# Reshaping a minibinder against a bacterial NTP pyrophosphohydrolase

The surface our binder covered lay along the strands near the C-terminus of a bacterial NTP pyrophosphohydrolase and their neighbouring loops. It offered exposed backbone and a mixture of greasy and charged side chains. The binder, 63 residues long, met it with two helices and a short strand.

The target sequence: MLPKLQFTLCFLTRGDDVLMLHRNRPPNAGLWNGIGGHWEEDESALQGVLREIEEETGYHLEKAFFCGILTWEGFEIPAGGLVLFTAQAPEGEPQGCSEGKLAWKPKEWLFHSPEVVSNIHVFAPYILNGSNPLHFHFIYEAGKILAYKISPVPAELRL

The starting binder: EVKKLIRRVERRIARAKRRLEAEDSPRNRERLESLERILKKVREWEDEDGGVIIVDPEDEDDQ

Here is the predicted structure of the unmutated complex.
């Protein structure tokens, strides 16, 4: 049974760098994450992620690439999910963001840094290295990842 | 692998039940409820053993 997908997350790339956002508010306050947020009921996931990119960076993009889904149990938000995207950042520096601080970080930093949201260590190597879309499910307990499963995306999401 | 995870979660549930019996608080009730939801999810994996990775080492629960 698939939890409700409520959020989007996008890694905007520029060569070997990814645009990261240091979030000021819970959940995950004080950690670096990708660009994204809750999409609106009158939007597709794609429309939502493009809107969030514009709001958080000032970049006007027309496309982003679907990379899979991420779901969880036992987190601060009890059960939920997000749709994962990547996109190439356009030329120019991003504009300021009220959600937190933007910075370009090397991909290798994302794979290992304790400053990122912890599930990034698991899924980022896949979606930043061109894997087919996957489903990442995380079981949390007491604020830590207890286990995870990587599987194909559900059939209704494959195209 | 999944069977090992199930046994680990069951042990945590047993400890959470004892803590709730000792101190009936919102925190202790929520911890037990969370673990029970986790057990239900993990049991769904029992027939799908491939692709599961256990991250937390064998239960050294000090919380």
């Amino acid at each position: 049974m698939l939890p409700k997908l409520q959020f989007t997350l996008c890694f905007l790339t520029r060569g070997d760098d990814v645009l990261m956002l240091h979030r000021n508010r819970p959940p995950n306050a004080g950690l670096w994450n990708g660009i994204g947020g809750h999409w609106e009921e009158d939007e597709s996931a794609l429309q939502g992620v493009l809107r969030e990119i514009e709001e958080e960076t000032g970049y006007h993009l027309e496309k982003a690439f679907f990379c899979g889904i991420l779901t969880w149990e036992g987190f601060e938000i009890p059960a939920g999910g997000l749709v994962l995207f990547t996109a190439q950042a356009p030329e120019g520096e991003p504009q300021g963001c009220s959600e937190g601080k933007l910075a370009w970080k090397p991909k290798e930093w994302l794979f290992h840094s304790p400053e990122v949201v912890s599930n990034i260590h698991v899924f980022a190597p896949y979606i930043l290295n061109g894997s087919n879309p996957l489903h990442f499910h995380f079981i949390y307990e007491a604020g830590k990842i207890l286990a995870y499963k990587i599987s194909p995306v559900p059939a209704e999401l494959r195209l | 692998e999944v069977k090992k995870l199930i046994r680990r979660v069951e042990r945590r549930i047993a400890r959470a039940k004892r803590r709730l019996e000792a101190e009936d608080s919102p925190r202790n009730r929520e911890r037990l409820e969370s673990l029970e939801r986790i057990l239900k999810k993990v049991r769904e994996w029992e027939d799908e053993d491939g692709g599961v990775i256990i991250v937390d080492p064998e239960d050294e629960d000090d919380q």

All structures and binding outcomes here were computed, and none was measured. Each candidate carried mutations in the binder and was compared with the current lead, initially the starting design. Met1 and all residues numbered above 63 belong to the target; the rest belong to the binder.

## Leucine 5 to tyrosine, glutamate 48 to glutamine

Predicted affinity fell sharply. Leu5, on the first helix, had rested against the target's Leu146 and Ala147, while Glu48, in a loop, formed a salt bridge with Lys149. A bulkier ring or the lost charge could have been responsible, but the candidate could not be placed reliably enough to tell.

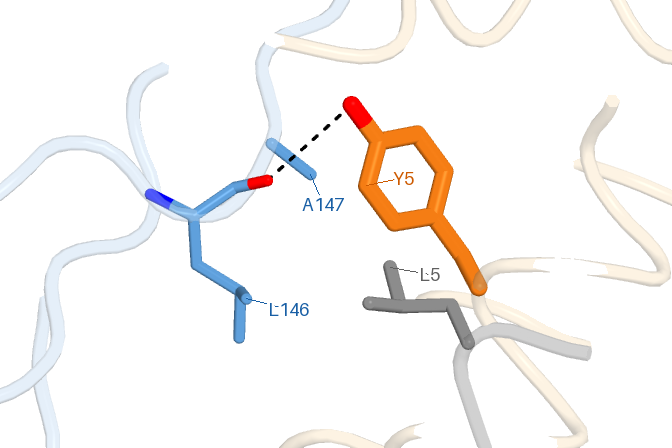
Leucine 5 to tyrosine beside Leu146 and Ala147, with the old side chain gray, the new one orange and target residues blue. Throughout, dashed lines are the polar contacts of just the one model drawn; the text counts only contacts that most of the models share.

## Leucine 5 to arginine, glutamate 44 to leucine

The calculation strongly disfavored this pair, and the binding arrangement was again uncertain. Glu44, on the second helix, had only grazed the target's Met1, so I suspected the charge introduced at Leu5's hydrophobic contact.

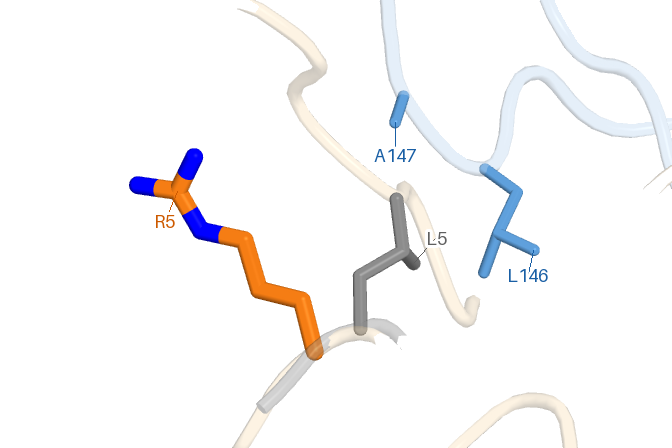
Leucine 5 to arginine, overlaid on the earlier design's pose, near Leu146 and Ala147.

## Lysine 41 to arginine, valine 52 to glutamine

This candidate was predicted to bind more tightly and became the current lead. On the second helix, Lys41 had lain against Glu73, His137 and Ile139; arginine concentrated on Glu73, making a salt bridge. In the strand, Val52 had touched Lys149, whereas Gln52 took over Gly51's backbone hydrogen bond to Ile150. Ile53 left Tyr148, suggesting that the strand had slipped by a residue. Farther away, Arg27 reached Phe75 and Glu76. Neither mutation could claim the gain alone.

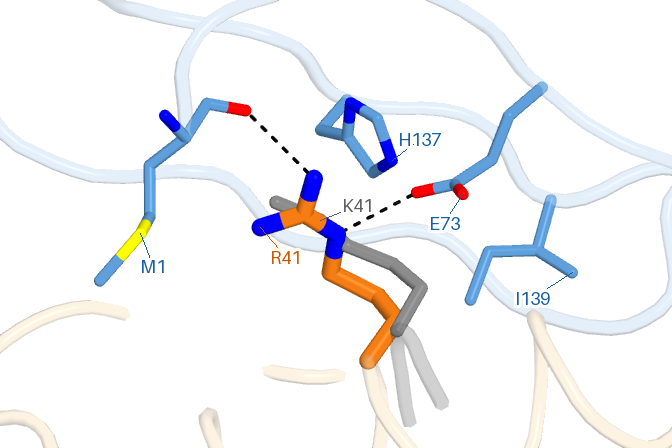
Lysine 41 to arginine among Met1, Glu73, His137 and Ile139.

## Leucine 5 to methionine, glutamate 48 to aspartate

This pair ranked far worse, although Met5 still touched Leu146 and Ala147, and Asp48 still paired with Lys149. The second helix lost some packing against Phe75 and Glu141, but the local contacts did not explain so large a drop.

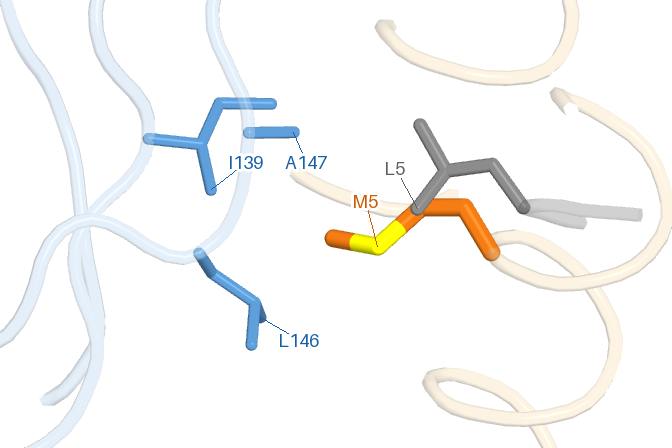
Leucine 5 to methionine near Ile139, Leu146 and Ala147.

## Arginine 31 to leucine, glutamate 48 to aspartate

These mutations were predicted to be neutral, and the current lead stayed. On the second helix, Leu31 kept arginine's contact with Phe75 but gave up its salt bridge to Glu141. Asp48 again held Lys149. Since aspartate was tolerated here, methionine looked the likelier cause of the preceding drop.

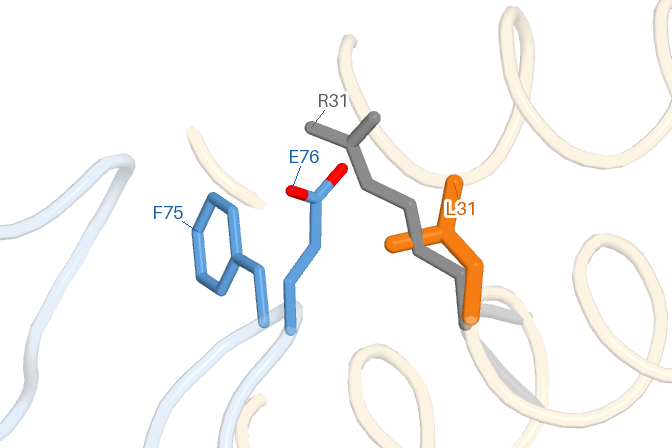
Arginine 31 to leucine near Phe75 and Glu76, with the old binder overlaid on the new pose.

## Isoleucine 53 to alanine, aspartate 59 to threonine

Binding was predicted to be much weaker. Ile53, in the strand, had leaned on Lys149, which alanine scarcely reached. Position 59, in the following loop, made only glancing contact before and after. The likelier cost was therefore the lost hydrophobic bulk against lysine's long carbon chain.

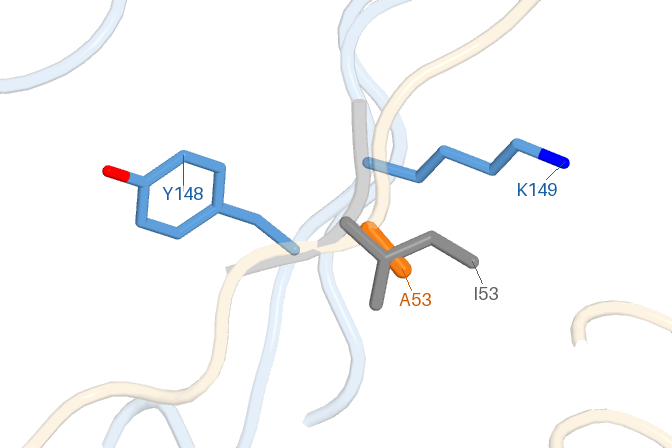
Isoleucine 53 to alanine beside Tyr148 and Lys149.

## Isoleucine 54 to tyrosine, aspartate 56 to glycine

The calculation favored this candidate, making it the current lead. Tyr54 preserved the strand's backbone hydrogen bond and packing with Tyr148, and its larger ring also reached Ile150. Just beyond the strand, Gly56 kept the backbone bond to Leu146 but lost aspartate's packing there. Broader aromatic coverage may have helped, as might removing a charge beside leucine.

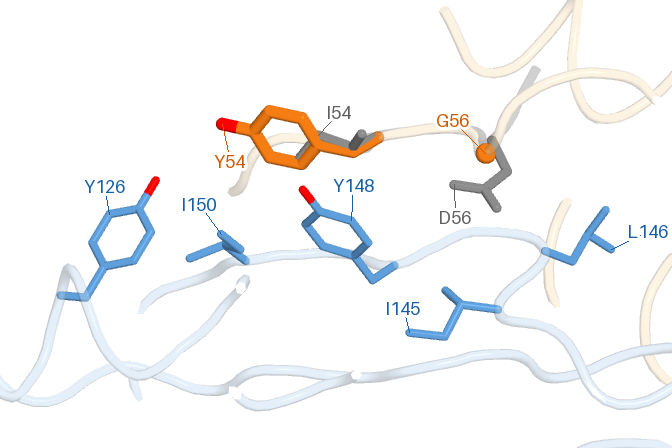
Isoleucine 54 to tyrosine and aspartate 56 to glycine, with Tyr126, Ile145, Leu146, Tyr148 and Ile150.

## Glutamate 30 to aspartate, tyrosine 54 to arginine

Predicted affinity fell. On the second helix, the shorter Asp30 largely withdrew from Phe75, where glutamate had packed. Arg54 held on to Tyr148 but lost Ile150, and Asp61 came near the like-charged Glu141. Both mutations uncovered hydrophobic target surface, a plausible reason for the decline.

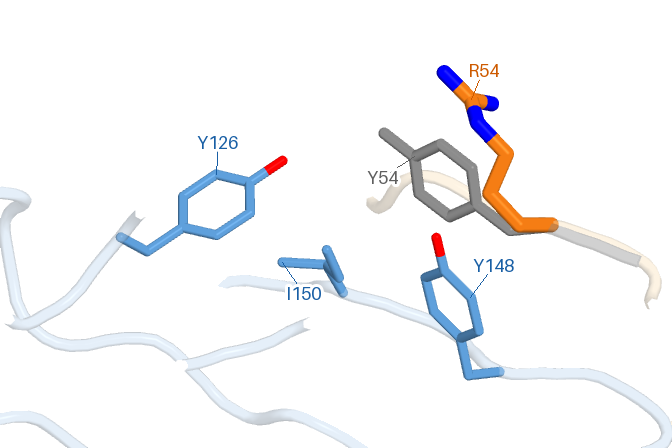
Tyrosine 54 to arginine near Tyr126, Tyr148 and Ile150.

## Glutamate 30 to leucine, glycine 56 to alanine

This candidate ranked better and took over as the current lead. Leu30 gave Phe75 a hydrophobic neighbour in place of an acid. Ala56 kept the backbone bond to Leu146 and restored packing with a single methyl group. Both suited their nonpolar partners, though their contributions were not separated. Arg41 also gained a hydrogen bond to the target's Met1 backbone, and Trp45 reached Ala147.

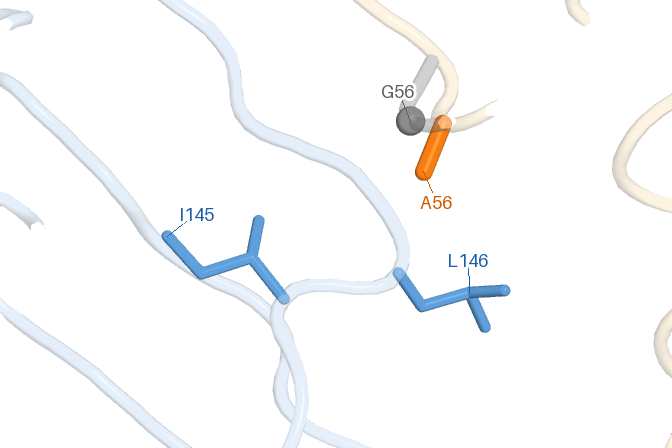
Glycine 56 to alanine beside Ile145 and Leu146.

## Isoleucine 53 to valine, alanine 56 to asparagine

The pair was predicted to be deleterious. Val53 still touched Lys149, with one carbon fewer. Asn56 retained the backbone bond to Leu146 but traded packing there for packing and a hydrogen bond with Ile145. That extra bond may not have repaid the cost of taking a polar group out of water.

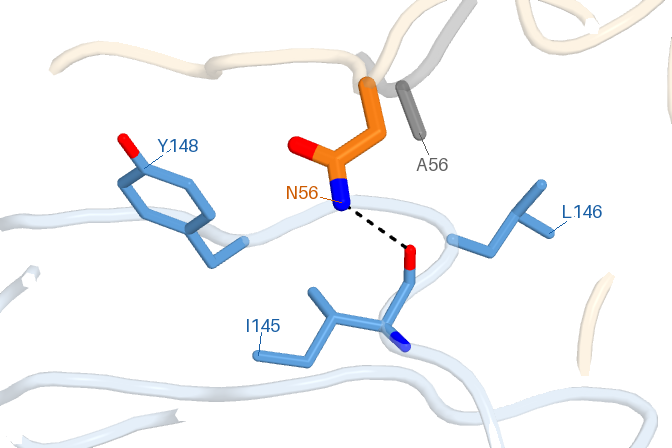
Alanine 56 to asparagine near Ile145, Leu146 and Tyr148.

## Serine 34 to tyrosine, alanine 56 to glycine

This candidate was predicted to bind more weakly. Ser34, on the second helix, had nestled against Phe75 and hydrogen-bonded to its backbone. Tyrosine packed against Gly74 and Phe75 but bonded to the Tyr140 backbone instead. Gly56 again lacked packing on Leu146, so either mutation could have been costly.

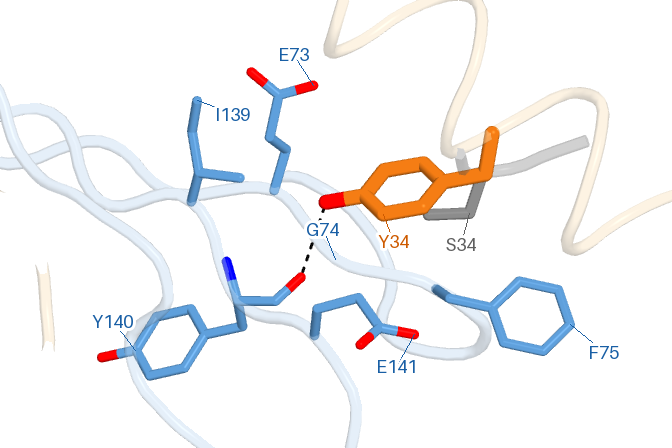
Serine 34 to tyrosine among Glu73, Gly74, Phe75, Ile139, Tyr140 and Glu141.

## Arginine 12 to lysine, isoleucine 53 to valine

The calculation disfavored these conservative mutations. Lys12, on the first helix, preserved arginine's salt bridge to Glu141 and added packing, while Val53 stayed on Lys149. Elsewhere, Asp59 lost its salt bridge to Lys144, and Asp62 approached Glu141. Valine had now appeared in two lower-ranked candidates, suggesting a preference for isoleucine.

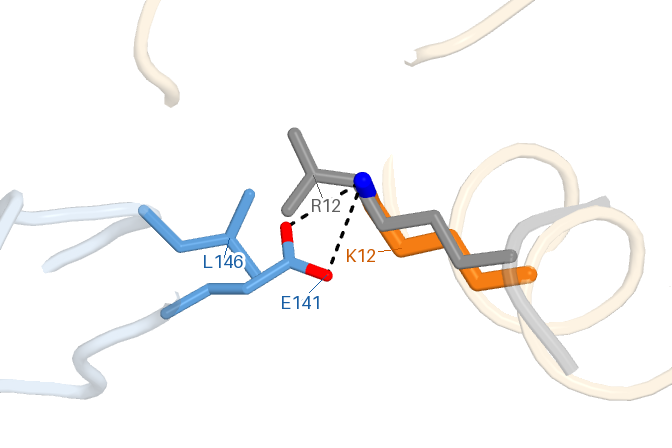
Arginine 12 to lysine near Glu141 and Leu146.

## Glutamate 1 to glutamine, valine 55 to methionine

Predicted affinity was essentially unchanged, and neither mutation was kept. The binder's first residue made no lasting contact in either form, and strand position 55 only brushed Leu146 and Ala147. Such peripheral positions probably had little to contribute.

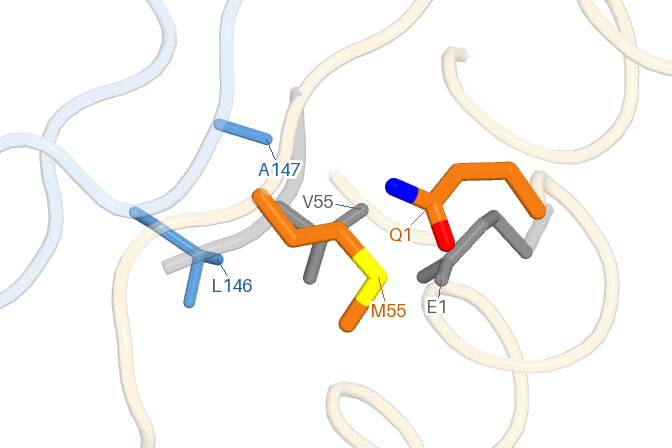
Valine 55 to methionine and glutamate 1 to glutamine, with Leu146 and Ala147.

## Arginine 31 to asparagine, isoleucine 38 to tryptophan

Here predicted affinity dropped steeply. Asn31 lost both Phe75 and Glu141. On the same helix, Trp38 kept isoleucine's contact with Ile139 and added Leu146, but Arg27 let go of Phe75 and Glu76, and Ser34 lost its hydrogen bond. The big ring may have levered the helix away from that target loop.

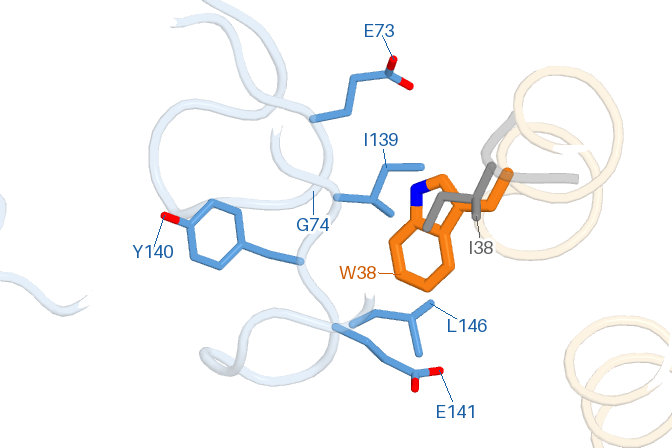
Isoleucine 38 to tryptophan among Glu73, Gly74, Ile139, Tyr140, Glu141 and Leu146.

## Glutamate 48 to arginine, glutamine 52 to glutamate

This combination ranked worse. Arg48 gave up the salt bridge to Lys149, as expected for two positive charges. Glu52 kept the backbone bond to Ile150 and added a hydrogen bond to Tyr126, which apparently did not compensate.

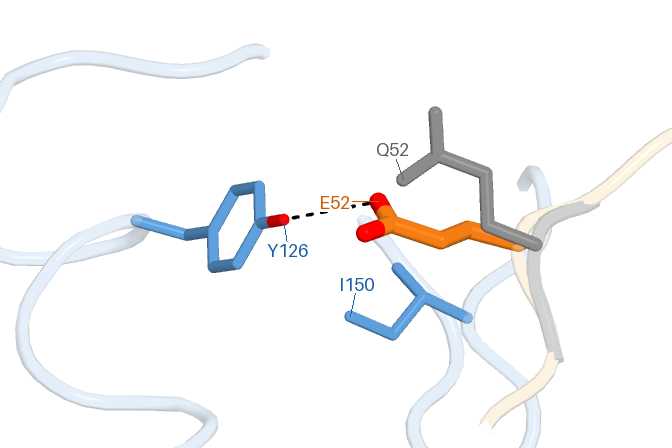
Glutamine 52 to glutamate near Tyr126 and Ile150.

## Arginine 31 to lysine, arginine 41 to lysine

Weaker binding was predicted despite the conserved charges. Lys31 still paired with Glu141 but left Phe75. Lys41 abandoned Glu73 and the target's Met1, resting on His137 instead, and the contacts of Arg27 and Ser34 with the Phe75 loop suffered too. Arginine's reach and broad, flat tip seemed to matter beyond its charge.

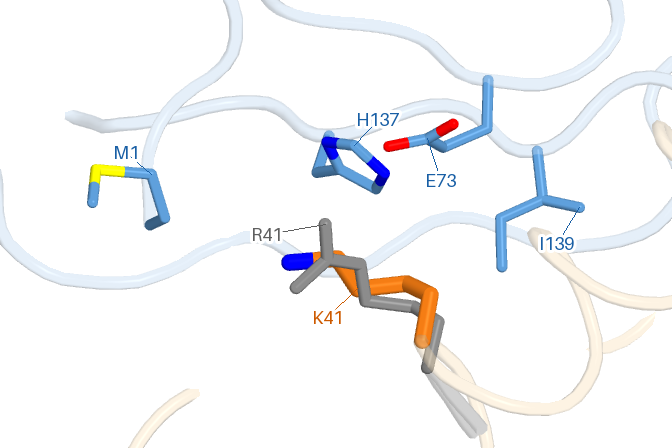
Arginine 41 to lysine among Met1, Glu73, His137 and Ile139.

## Leucine 35 to glycine, isoleucine 38 to phenylalanine

The prediction was strongly deleterious. Gly35 lost leucine's packing against Glu141, and glycine also tends to destabilize helices. Phe38 spread beyond Ile139 onto Glu73, Gly74 and Phe75, while Arg27 and Arg31 came off Phe75. As with tryptophan, crowding was plausible, but the accompanying mutation clouded the interpretation.

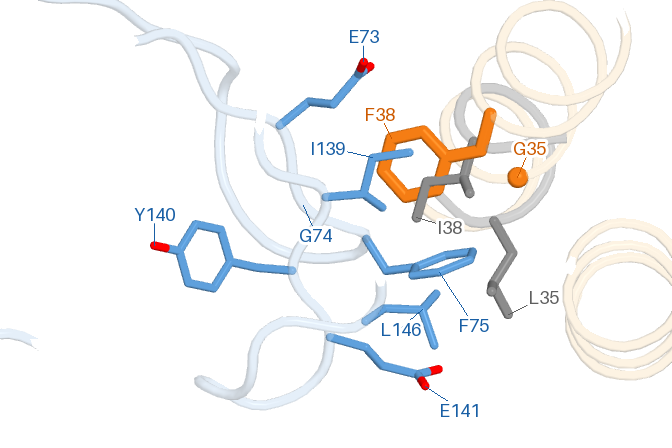
Isoleucine 38 to phenylalanine and leucine 35 to glycine, with Glu73, Gly74, Phe75, Ile139, Tyr140, Glu141 and Leu146.

## Serine 34 to glycine, arginine 41 to glutamate

This candidate was disfavored by the calculation. Gly34 lost serine's packing and hydrogen bond with Phe75. Glu41 lost the bond to the target's Met1 and replaced the salt bridge to Glu73 with a close, presumably repulsive, pair of negative charges.

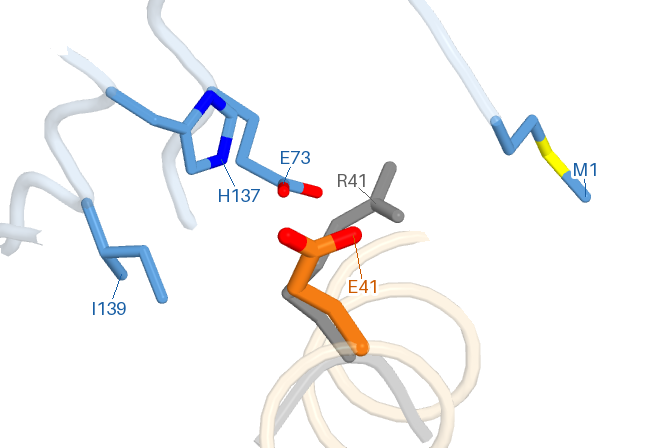
Arginine 41 to glutamate among Met1, Glu73, His137 and Ile139.

## The resulting design and what the target wants

The best design carried Leu30, Arg41, Gln52, Tyr54 and Ala56. It ranked far better than the start, with a confidently predicted interface.

Its sequence: EVKKLIRRVERRIARAKRRLEAEDSPRNRLRLESLERILKRVREWEDEDGGQIYVAPEDEDDQ

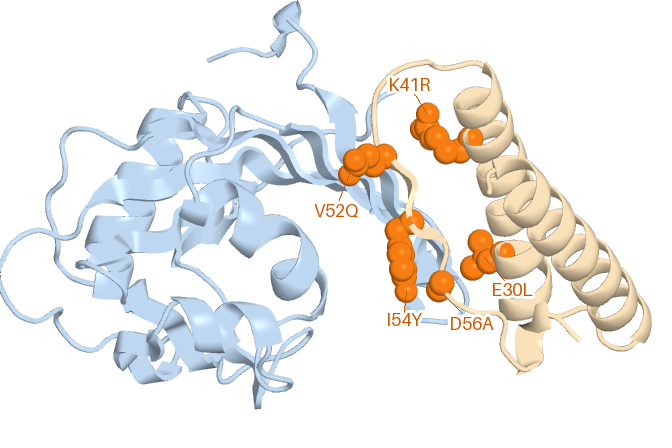
The whole final complex, with the target pale blue, the binder pale orange and side chains that differ from the start as orange spheres.

Although the mutations always came in pairs, a picture emerged. The predictions favored a binder strand bonded through positions 52, 54 and 56 to the backbone of the target's Ile150, Tyr148 and Leu146. Along it, they favored isoleucine at 53, an aromatic ring at 54 and a small nonpolar side chain at 56.

On the helices, they favored Leu5 against Leu146 and Ala147, Leu30 and a small hydrogen-bonding Ser34 at Phe75, Leu35 against Glu141, and Ile38 on Ile139. Trp45, never mutated, covered Ile139 and Ala147 through Lys149. Complementary charges completed the modelled interface: Arg41 at Glu73, Arg27 at Glu76, Arg12 at Glu141 and an acid at 48 for Lys149. Position 31 accepted arginine or leucine, both of which touched Phe75.

The predictions argued against replacing Leu5, shrinking Ile53, putting large rings at 34 or 38, placing glycine in the second helix, or reversing the charges at 41 and 48. Even swapping arginine for lysine, with the charge intact, appeared only in candidates predicted to bind more weakly.